# Designing a minibinder for a DUF45 domain

How does a small protein hold on to a surface that is both oily and charged? Hydrocarbon side chains favor burial, while charged ones resist losing their water unless a partner takes its place. The site considered here, on a DUF45 domain-containing protein from a Candidatus Bathyarchaeota archaeon, presents both kinds side by side, mostly on helices. Every structure and outcome below is a computer prediction, and none has been tested in the laboratory.

The target sequence: MRIPMDSGDQPELDGILFKFKVVKDVIDGRAEAALERLSSRYGVPKPEVRVGRVKGRSRSRGCYDPRRRIIYAASSDQLRDPRVILHEFYHHLRCSLEGGGGAEKYADRFAEDFVRSYLRVMGGSSREEVG

The starting design, a 69-residue minibinder: MTEKEIFDRVVREGPNSQAVRDAIAEAERRIGPEAASRIIAEYRGKEGNALAVYAMVGELLEEIAKAEQ

Structure prediction before any mutation:
Amino acid sequence: MRIPMDSGDQPELDGILFKFKVVKDVIDGRAEAALERLSSRYGVPKPEVRVGRVKGRSRSRGCYDPRRRIIYAASSDQLRDPRVILHEFYHHLRCSLEGGGGAEKYADRFAEDFVRSYLRVMGGSSREEVG
Amino acid sequence: MTEKEIFDRVVREGPNSQAVRDAIAEAERRIGPEAASRIIAEYRGKEGNALAVYAMVGELLEEIAKAEQ
Repeated sequence: MRIPMDSGDQPELDGILFKFKVVKDVIDGRAEAALERLSSRYGVPKPEVRVGRVKGRSRSRGCYDPRRRIIYAASSDQLRDPRVILHEFYHHLRCSLEGGGGAEKYADRFAEDFVRSYLRVMGGSSREEVG
Repeated sequence: MTEKEIFDRVVREGPNSQAVRDAIAEAERRIGPEAASRIIAEYRGKEGNALAVYAMVGELLEEIAKAEQ
């Protein structure tokens, strides 16, 4: 979705609404739809998502298998957690672009940026955002 | 009028505009008032937030597209 020409003072509206829709889809239990939006926007193959534990990763809320391109969420609750899904999608994104890897702090920052957009849409005009 | 054109008009005219009313009426007609109301209800109390209004309209238009392919 593209911002109309005559809304030049809102250059990032399309970006905000895109991120909002991704987070809303995950929260609403539509992680596959969220991954489709993400993959289409960034021009990468859509990863699979599964609920399950991965050998050697039992303490993680999620992980990414770059060989199979699968995001694993540790539980159904984690599958609805946008921070988990977006953190692992960041690893998918970095693996899909040459140069791979991607530090954990950047994955968290990526996810938090999406969550911020969701809160801007759904948080209303809250002046009492006290931490 | 395409979904894109409806959305672009809403953003151009603003969150309190007739374009928003027209978009809601169009959604009620094309996906039914019950489906439209469920989406609108998710944004209840957020009418003073332009981003929320635009998100609501976007969701309504997306549902129209899904219903009609």

Much of the contact comes from the binder's third and fourth helices and the loop between them, with help from its first helix. Every swap is in the binder, and each step is made on the running best and judged against it. At the outset, that is the starting design.

## The fourth helix and the first

What happens with Tyr54→Trp/Glu59→Gln? Predicted binding is far weaker, and the variant finds no reliable placement on the target. In the starting design, Tyr54 rests against the target's Leu13 and Glu59 forms a salt bridge with its Lys24. Tryptophan needs more room and glutamine has no charge, so either could be responsible. The starting design stays.

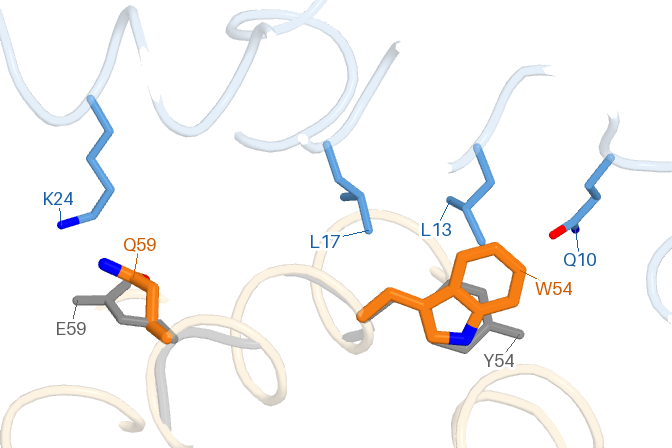
Tyr54→Trp/Glu59→Gln laid onto the earlier pose near the target's Gln10, Leu13, Leu17 and Lys24, with old side chains gray, new ones orange and target residues blue. In every panel, a dashed line is a polar contact in that particular model; the text goes by what most predictions agree on, which may be fewer bonds.

And Glu3→Arg/Asp8→Gln, both in the first helix? This is a better predicted binder, and it becomes the running best. Asp8 lay against the target's Pro4, yet neither new side chain keeps a lasting contact. Instead the binder shifts, bringing its Val11 against the target's Gln10 and its Glu62 into a salt bridge with the target's Lys21. The gain may come from that repositioning, though we cannot say which swap causes it.

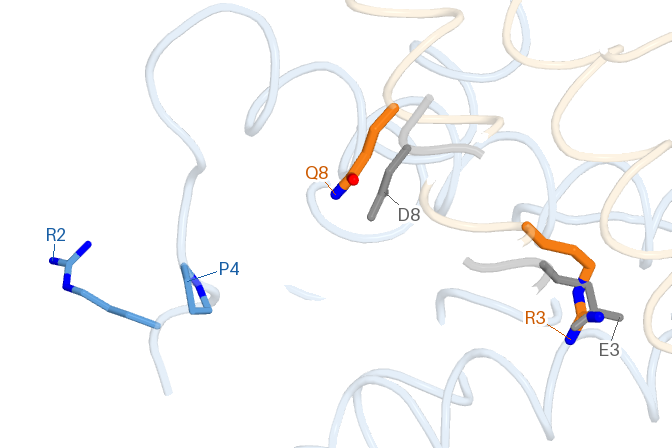
Glu3→Arg/Asp8→Gln, shown with the target's Arg2 and Pro4.

## Around the target's Phe20 and Val121

How does the design take Pro15→Arg/Ala52→Trp? It becomes a far poorer predicted binder, with no dependable pose, and both swaps are dropped. Pro15 sits in a loop and has no regular contact with the target, while Ala52, in the fourth helix, only grazes the target's Val121. A rigid indole might crowd that spot, or losing proline might loosen the binder's own loop.

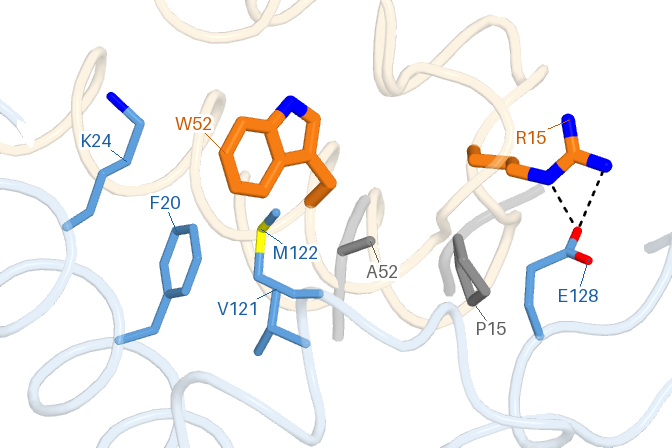
Pro15→Arg/Ala52→Trp, with the target's Phe20, Lys24, Val121, Met122 and Glu128.

What about Glu42→Asn/Tyr43→Ser in the third helix? Predicted binding is much weaker, and the complex has no trustworthy arrangement. In the running best, which stands, Glu42 pairs with the target's Lys24 and Tyr43 covers its Phe20 and Met122. Asparagine cannot supply the charge and serine has no ring to offer, so the design plausibly gives up an ionic and a hydrophobic hold at once.

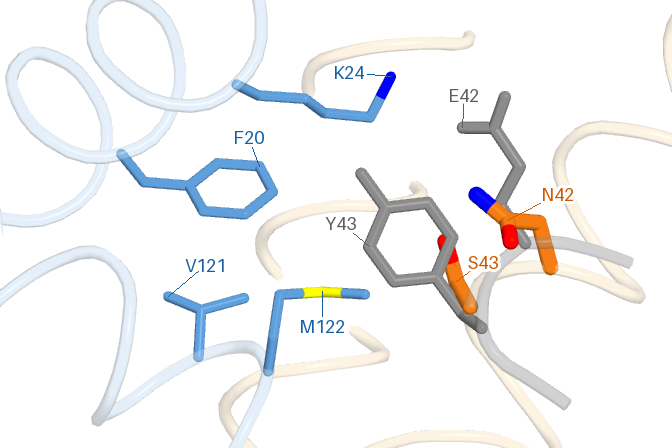
Glu42→Asn/Tyr43→Ser laid onto the earlier pose, beside the target's Phe20, Lys24, Val121 and Met122.

Where does Tyr54→Met/Ala55→Leu lead? To a far poorer predicted binder that cannot be placed with any certainty, so neither swap is kept. Tyr54 had been against the target's Leu13, and Ala55 against its Phe20. Both replacements are hydrophobic, which suggests that shape matters too. Where a lone methyl group already reaches the target, leucine may not fit, and flexible methionine may be a poor substitute for a flat ring.

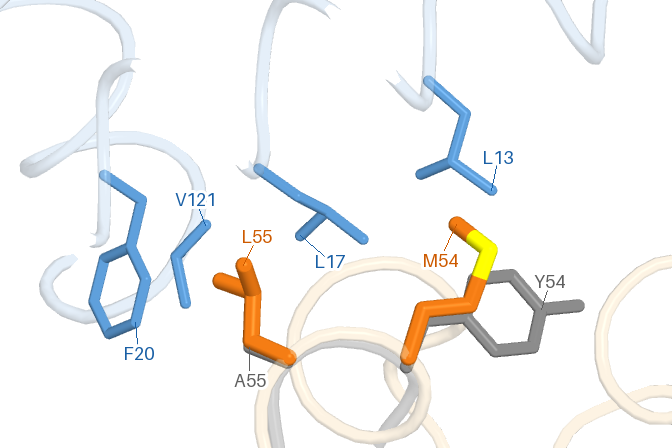
Tyr54→Met/Ala55→Leu laid onto the earlier pose, with the target's Leu13, Leu17, Phe20 and Val121.

## Facing the target's Leu17, Lys21 and Arg37

What does Arg9→Lys/Gly58→Phe do? Predicted binding is stronger, and both swaps join the running best. Position 9, in the first helix, stays clear of the target before and after. Gly58, in the fourth, only skimmed the target's Lys21, whereas phenylalanine lies against both Leu17 and Lys21. The binder's Glu59 also settles against the target's Lys21 and Lys24, although its Glu62 loses the bridge to Lys21.

A lysine has a hydrocarbon stem below its charged tip, so it can cradle a ring much as leucine does. Filling the space left by glycine is the likeliest explanation, but no variant separates the two swaps.

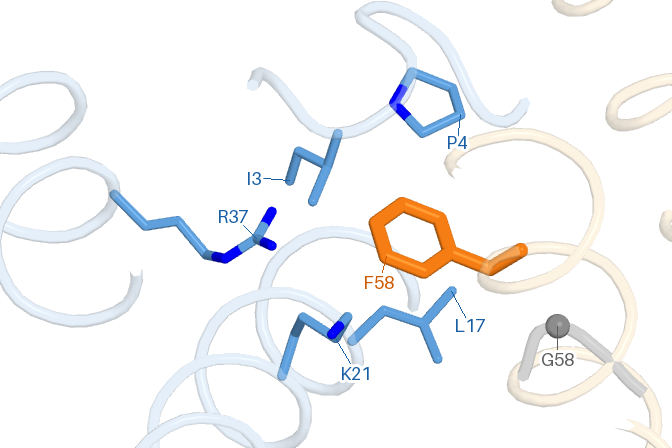
Gly58→Phe, among the target's Ile3, Pro4, Leu17, Lys21 and Arg37.

Now consider Phe7→Lys/Glu62→Ala: how does it compare? It is a much poorer predicted binder and is set aside. Phe7, in the first helix, nestled against the target's Leu13 and Leu17, and Glu62 bridged to its Arg37. Neither replacement holds a contact. The binder also moves, so Phe58 leaves the target's Lys21 and Glu59 no longer lies along Lys21 and Lys24. The original residues may help to seat the whole interface.

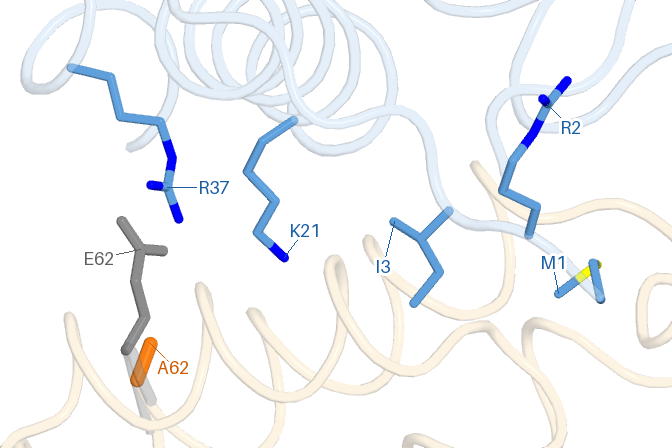
Glu62→Ala, with the target's Met1, Arg2, Ile3, Lys21 and Arg37.

What comes of Ala50→Met/Phe58→Trp? Predicted binding is weaker, and the running best is unchanged. Position 50 has no lasting contact in either form. Trp58 still meets the target's Leu17 but loses the contact that phenylalanine made with Lys21, and the binder's Glu59 stops lying against the target's Lys24. The larger ring may sit less neatly here, though an indirect effect of Met50 cannot be excluded.

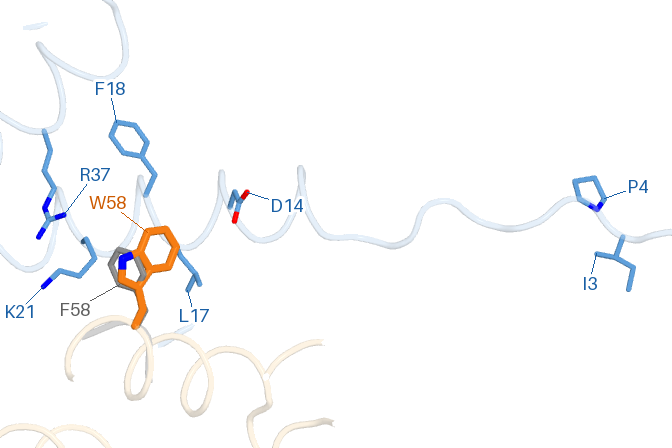
Phe58→Trp, surrounded by the target's Ile3, Pro4, Asp14, Leu17, Phe18, Lys21 and Arg37.

## Along the target's Arg120, Val121 and Met122

How does Tyr43→Phe/Leu51→Met fare? Predicted binding is far weaker, and the pair is discarded. Phe43 covers the target's Phe20 and Met122 just as tyrosine did. Leu51, in the fourth helix, touched the target's Ile16, Arg120 and Val121; methionine keeps Ile16 and Val121 but exchanges Arg120 for Leu13. The binder's Ala55 also gains contact with Val121. These modest changes do not explain so large a drop.

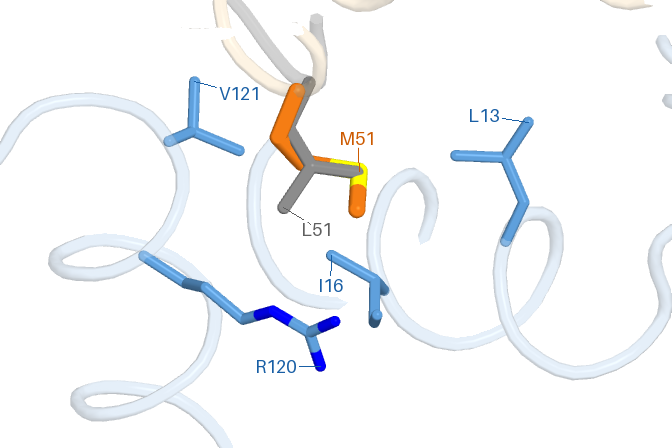
Leu51→Met, near the target's Leu13, Ile16, Arg120 and Val121.

And if the swaps are Lys4→Glu/Ala52→Arg? The result is a poorer predicted binder, so we keep the running best. Position 4 engages the target in neither form. Where Ala52 merely brushed the target's Val121, arginine reaches Met122, leaning on it and hydrogen bonding to its backbone. But the binder's Lys46 loses those very interactions, and its Glu59 no longer lies against the target's Lys21. The new contact seems to displace an existing one rather than add to it.

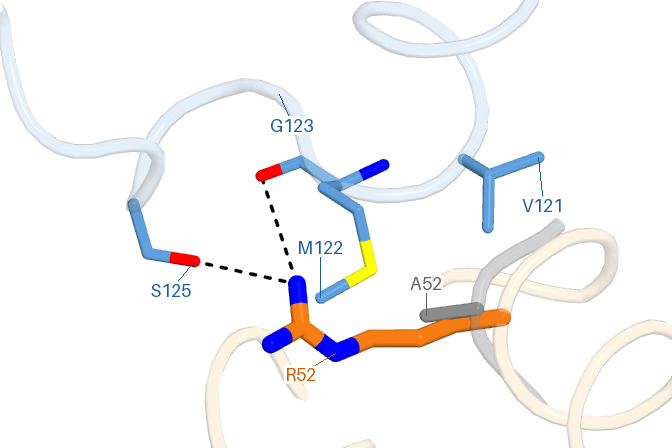
Ala52→Arg, beside the target's Val121, Met122, Gly123 and Ser125.

What is the effect of Leu51→Glu/Ala65→Trp? Predicted binding is about the same, and the running best keeps its place. Glu51 gives up leucine's contacts with the target's Ile16 and Val121, but stays against Arg120 and forms a salt bridge with it. Further along the helix, Trp65 reaches the target's Met1, Arg2 and Ile3, which alanine did not.

The binder's first helix gains contacts too: Arg3 with the target's Ile3, Phe7 with its Met5, and Lys4 in a salt bridge with its Asp6. Meanwhile the binder's Phe58 parts from the target's Lys21. Gains and losses may cancel, or contacts with a possibly mobile chain end may be worth little.

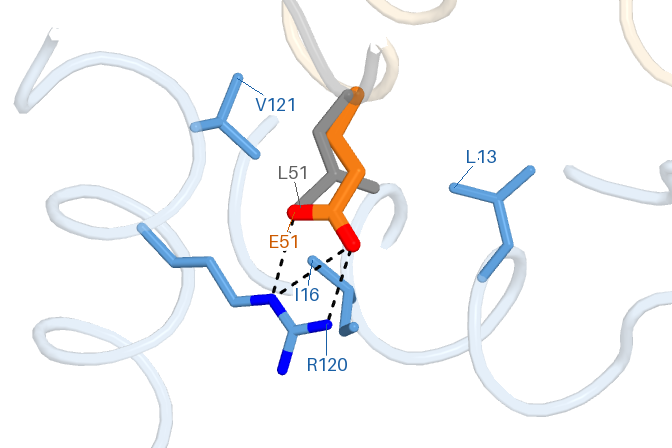
Leu51→Glu, with the target's Leu13, Ile16, Arg120 and Val121.

## The fourth helix against the target's basic residues

What follows from Ala55→Tyr/Glu62→Ile? The design is a far poorer predicted binder, has no settled pose, and goes no further. Ala55 fitted against the target's Phe20, and Glu62 paired with its Arg37. Tyrosine may be too big for that close approach, as leucine may have been earlier, and isoleucine offers nothing to arginine's charge. Either could account for the loss.

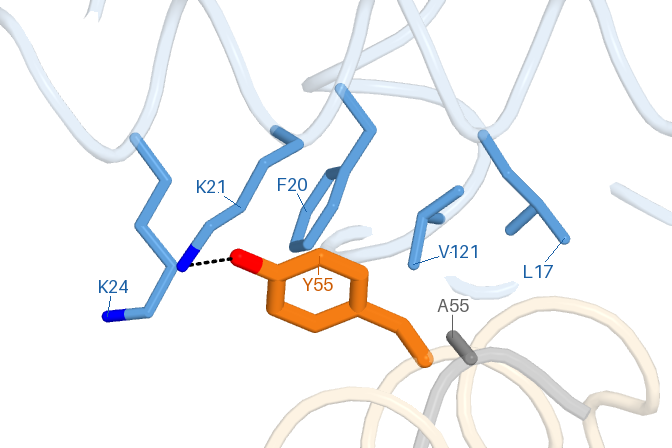
Ala55→Tyr, amid the target's Leu17, Phe20, Lys21, Lys24 and Val121.

Suppose we make Phe58→Glu/Glu59→Ala: what then? Predicted binding is weaker, and the swaps are not retained. Glu58 still touches the target's Leu17 and now meets Lys21 through a salt bridge. Glu59 had lain along the target's Lys21 and Lys24, pairing with both charges, while alanine holds neither. The binder shifts and its Glu62 also bridges to Lys21. Extra acids around that lysine apparently do not make up for the ring and the well-placed glutamate.

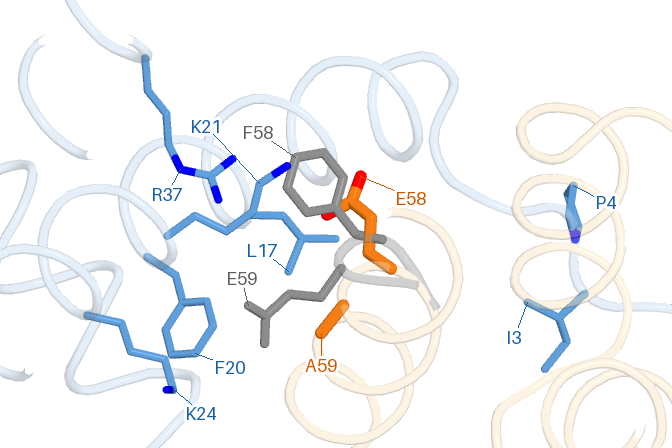
Phe58→Glu/Glu59→Ala, with the target's Ile3, Pro4, Leu17, Phe20, Lys21, Lys24 and Arg37.

How does Glu59→Asn/Glu62→Gln turn out? Predicted binding falls to a much weaker level, no convincing complex emerges, and the running best remains. Between them, these glutamates paired with the target's Lys21, Lys24 and Arg37. Amides can form hydrogen bonds but carry no negative charge, so the result suggests that polarity alone is not enough opposite this basic patch.

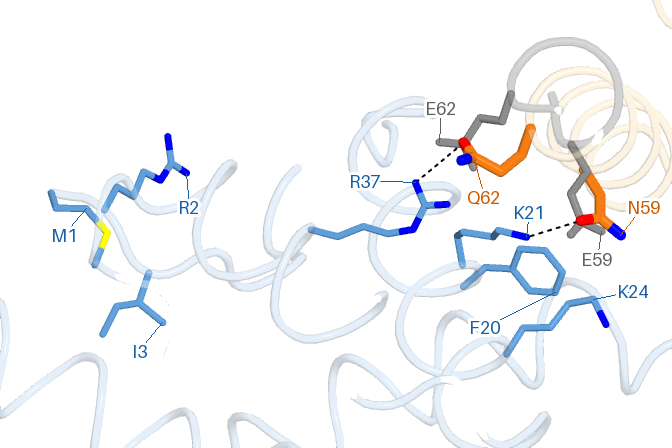
Glu59→Asn/Glu62→Gln, facing the target's Met1, Arg2, Ile3, Phe20, Lys21, Lys24 and Arg37.

What of Phe58→Ile/Lys66→Arg? This is a poorer predicted binder, and it is not carried forward. Ile58 keeps the contacts with the target's Leu17 and Lys21 and adds Ile3. Elsewhere, the binder's Lys4 meets the target's Pro4 and its Glu62 bridges to Lys21. However, where Lys66 had no regular contact, Arg66 comes close to the target's Arg37. Repulsion between those positive charges may outweigh the additions, or branched isoleucine may suit this helix position less well.

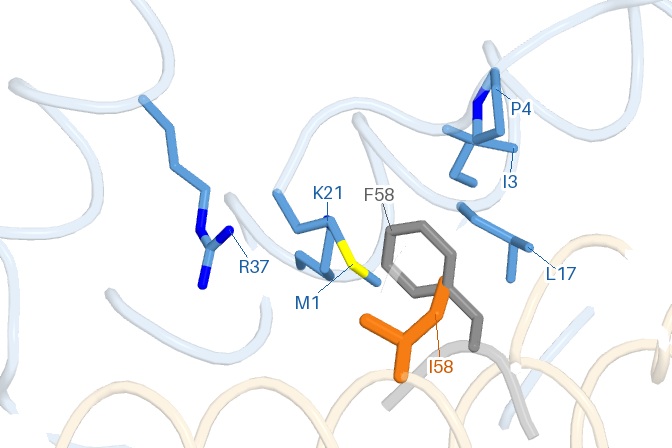
Phe58→Ile, next to the target's Met1, Ile3, Pro4, Leu17, Lys21 and Arg37.

## Around the target's Lys24 and Arg37

How does the design respond to Glu42→Asn/Tyr43→Phe? Predicted binding is weaker, so Glu42 and Tyr43 stay. Glu42 bridged to the target's Lys24, despite sitting near its negatively charged Asp28; asparagine only brushes Lys24 and Met122. Phe43 preserves the contacts with the target's Phe20 and Met122. The lost bridge is a plausible cause, though the missing hydroxyl may matter too. The milder drop than with Glu42→Asn/Tyr43→Ser hints at the ring's value, but that variant came from an earlier running best.

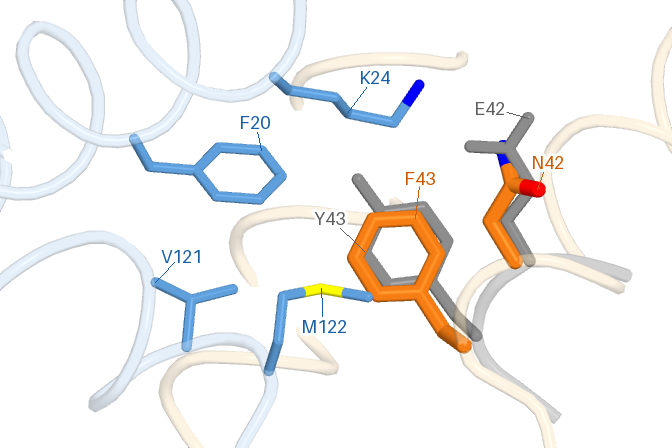
Glu42→Asn/Tyr43→Phe, with the target's Phe20, Lys24, Val121 and Met122.

What does Glu42→Arg/Glu62→Gln bring? A far poorer predicted binder, whose position on the target is uncertain, and which is left behind. The two glutamates had paired with the target's Lys24 and Arg37, respectively. Arginine at 42 might in principle suit the target's Asp28, but it would also set a positive charge beside Lys24, while Gln62 removes the counter-charge for Arg37.

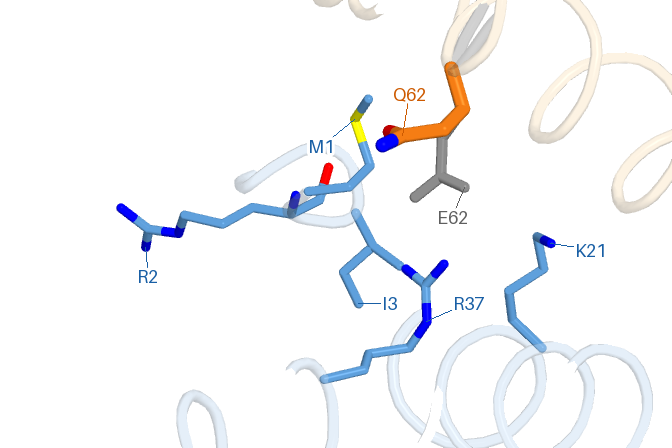
Glu62→Gln laid onto the earlier pose, near the target's Met1, Arg2, Ile3, Lys21 and Arg37.

And Glu62→Gln/Lys66→Gln? Predicted binding is weaker, leaving the running best in place. Gln62 only skims the target's Lys21 and Arg37, so the salt bridge to Arg37 is gone, and the binder's Glu59 no longer lies along Lys21. Position 66 makes no lasting contact either way, which points toward the lost charge at 62. The steeper falls when Gln62 came with Asn59 or Arg42 suggest that those swaps carried costs of their own.

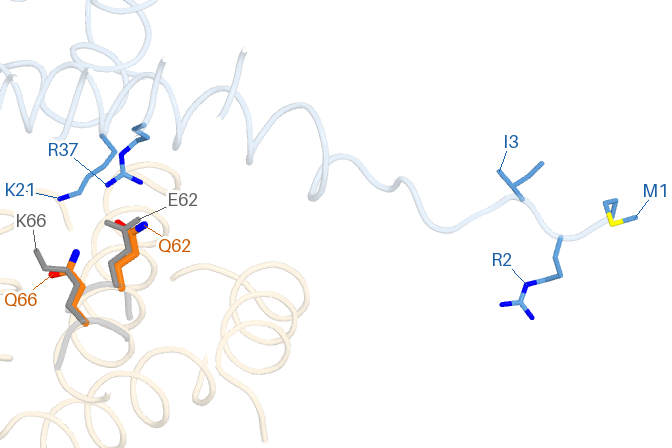
Glu62→Gln/Lys66→Gln, with the target's Met1, Arg2, Ile3, Lys21 and Arg37.

## What this target wants from a binder

The best design overall carries Glu3→Arg/Asp8→Gln and Arg9→Lys/Gly58→Phe. It is a far better predicted binder than the starting design, and its interface is modelled with confidence.

Its sequence: MTRKEIFQKVVREGPNSQAVRDAIAEAERRIGPEAASRIIAEYRGKEGNALAVYAMVFELLEEIAKAEQ

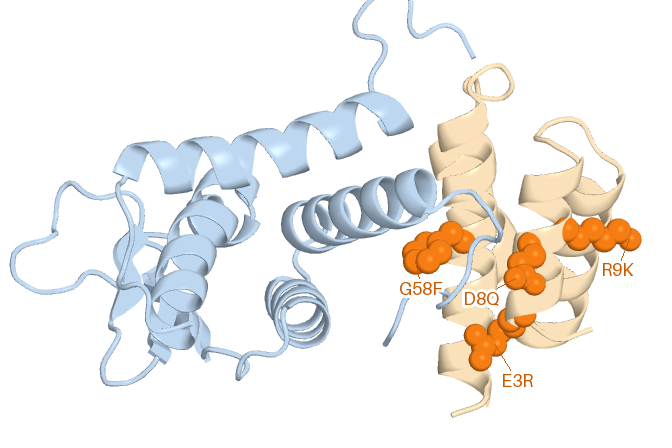
The whole final complex, with the target pale blue, the binder pale orange and side chains that differ from the start as orange spheres.

The predictions favor a closely fitted hydrophobic center, although swaps came in pairs and each position's role is inferred. The binder's Phe7, Val11 and Tyr54 gather around the target's Leu13, with Phe7 also reaching Leu17. A phenyl ring at binder position 58 spans the target's Leu17 and Lys21, tyrosine at 43 covers Phe20 and Met122, and a small side chain at 55 fits against Phe20. Leucine at 51 suits the target's Ile16, Arg120 and Val121, though a variant with glutamate there and tryptophan at 65 does about as well.

Around that center, the predictions favor acids facing the target's bases: Glu42 for Lys24, Glu59 for Lys21 and Lys24, and Glu62 for Arg37. In the binder's loop, Lys46 and Asn49 hydrogen bond to the target's backbone from Arg120 to Met122. The predictions argue against neutralizing those glutamates, enlarging binder positions 52 and 55, stripping the rings from 7, 43, 54 or 58, and placing positive charge close to the target's Lys24 or Arg37.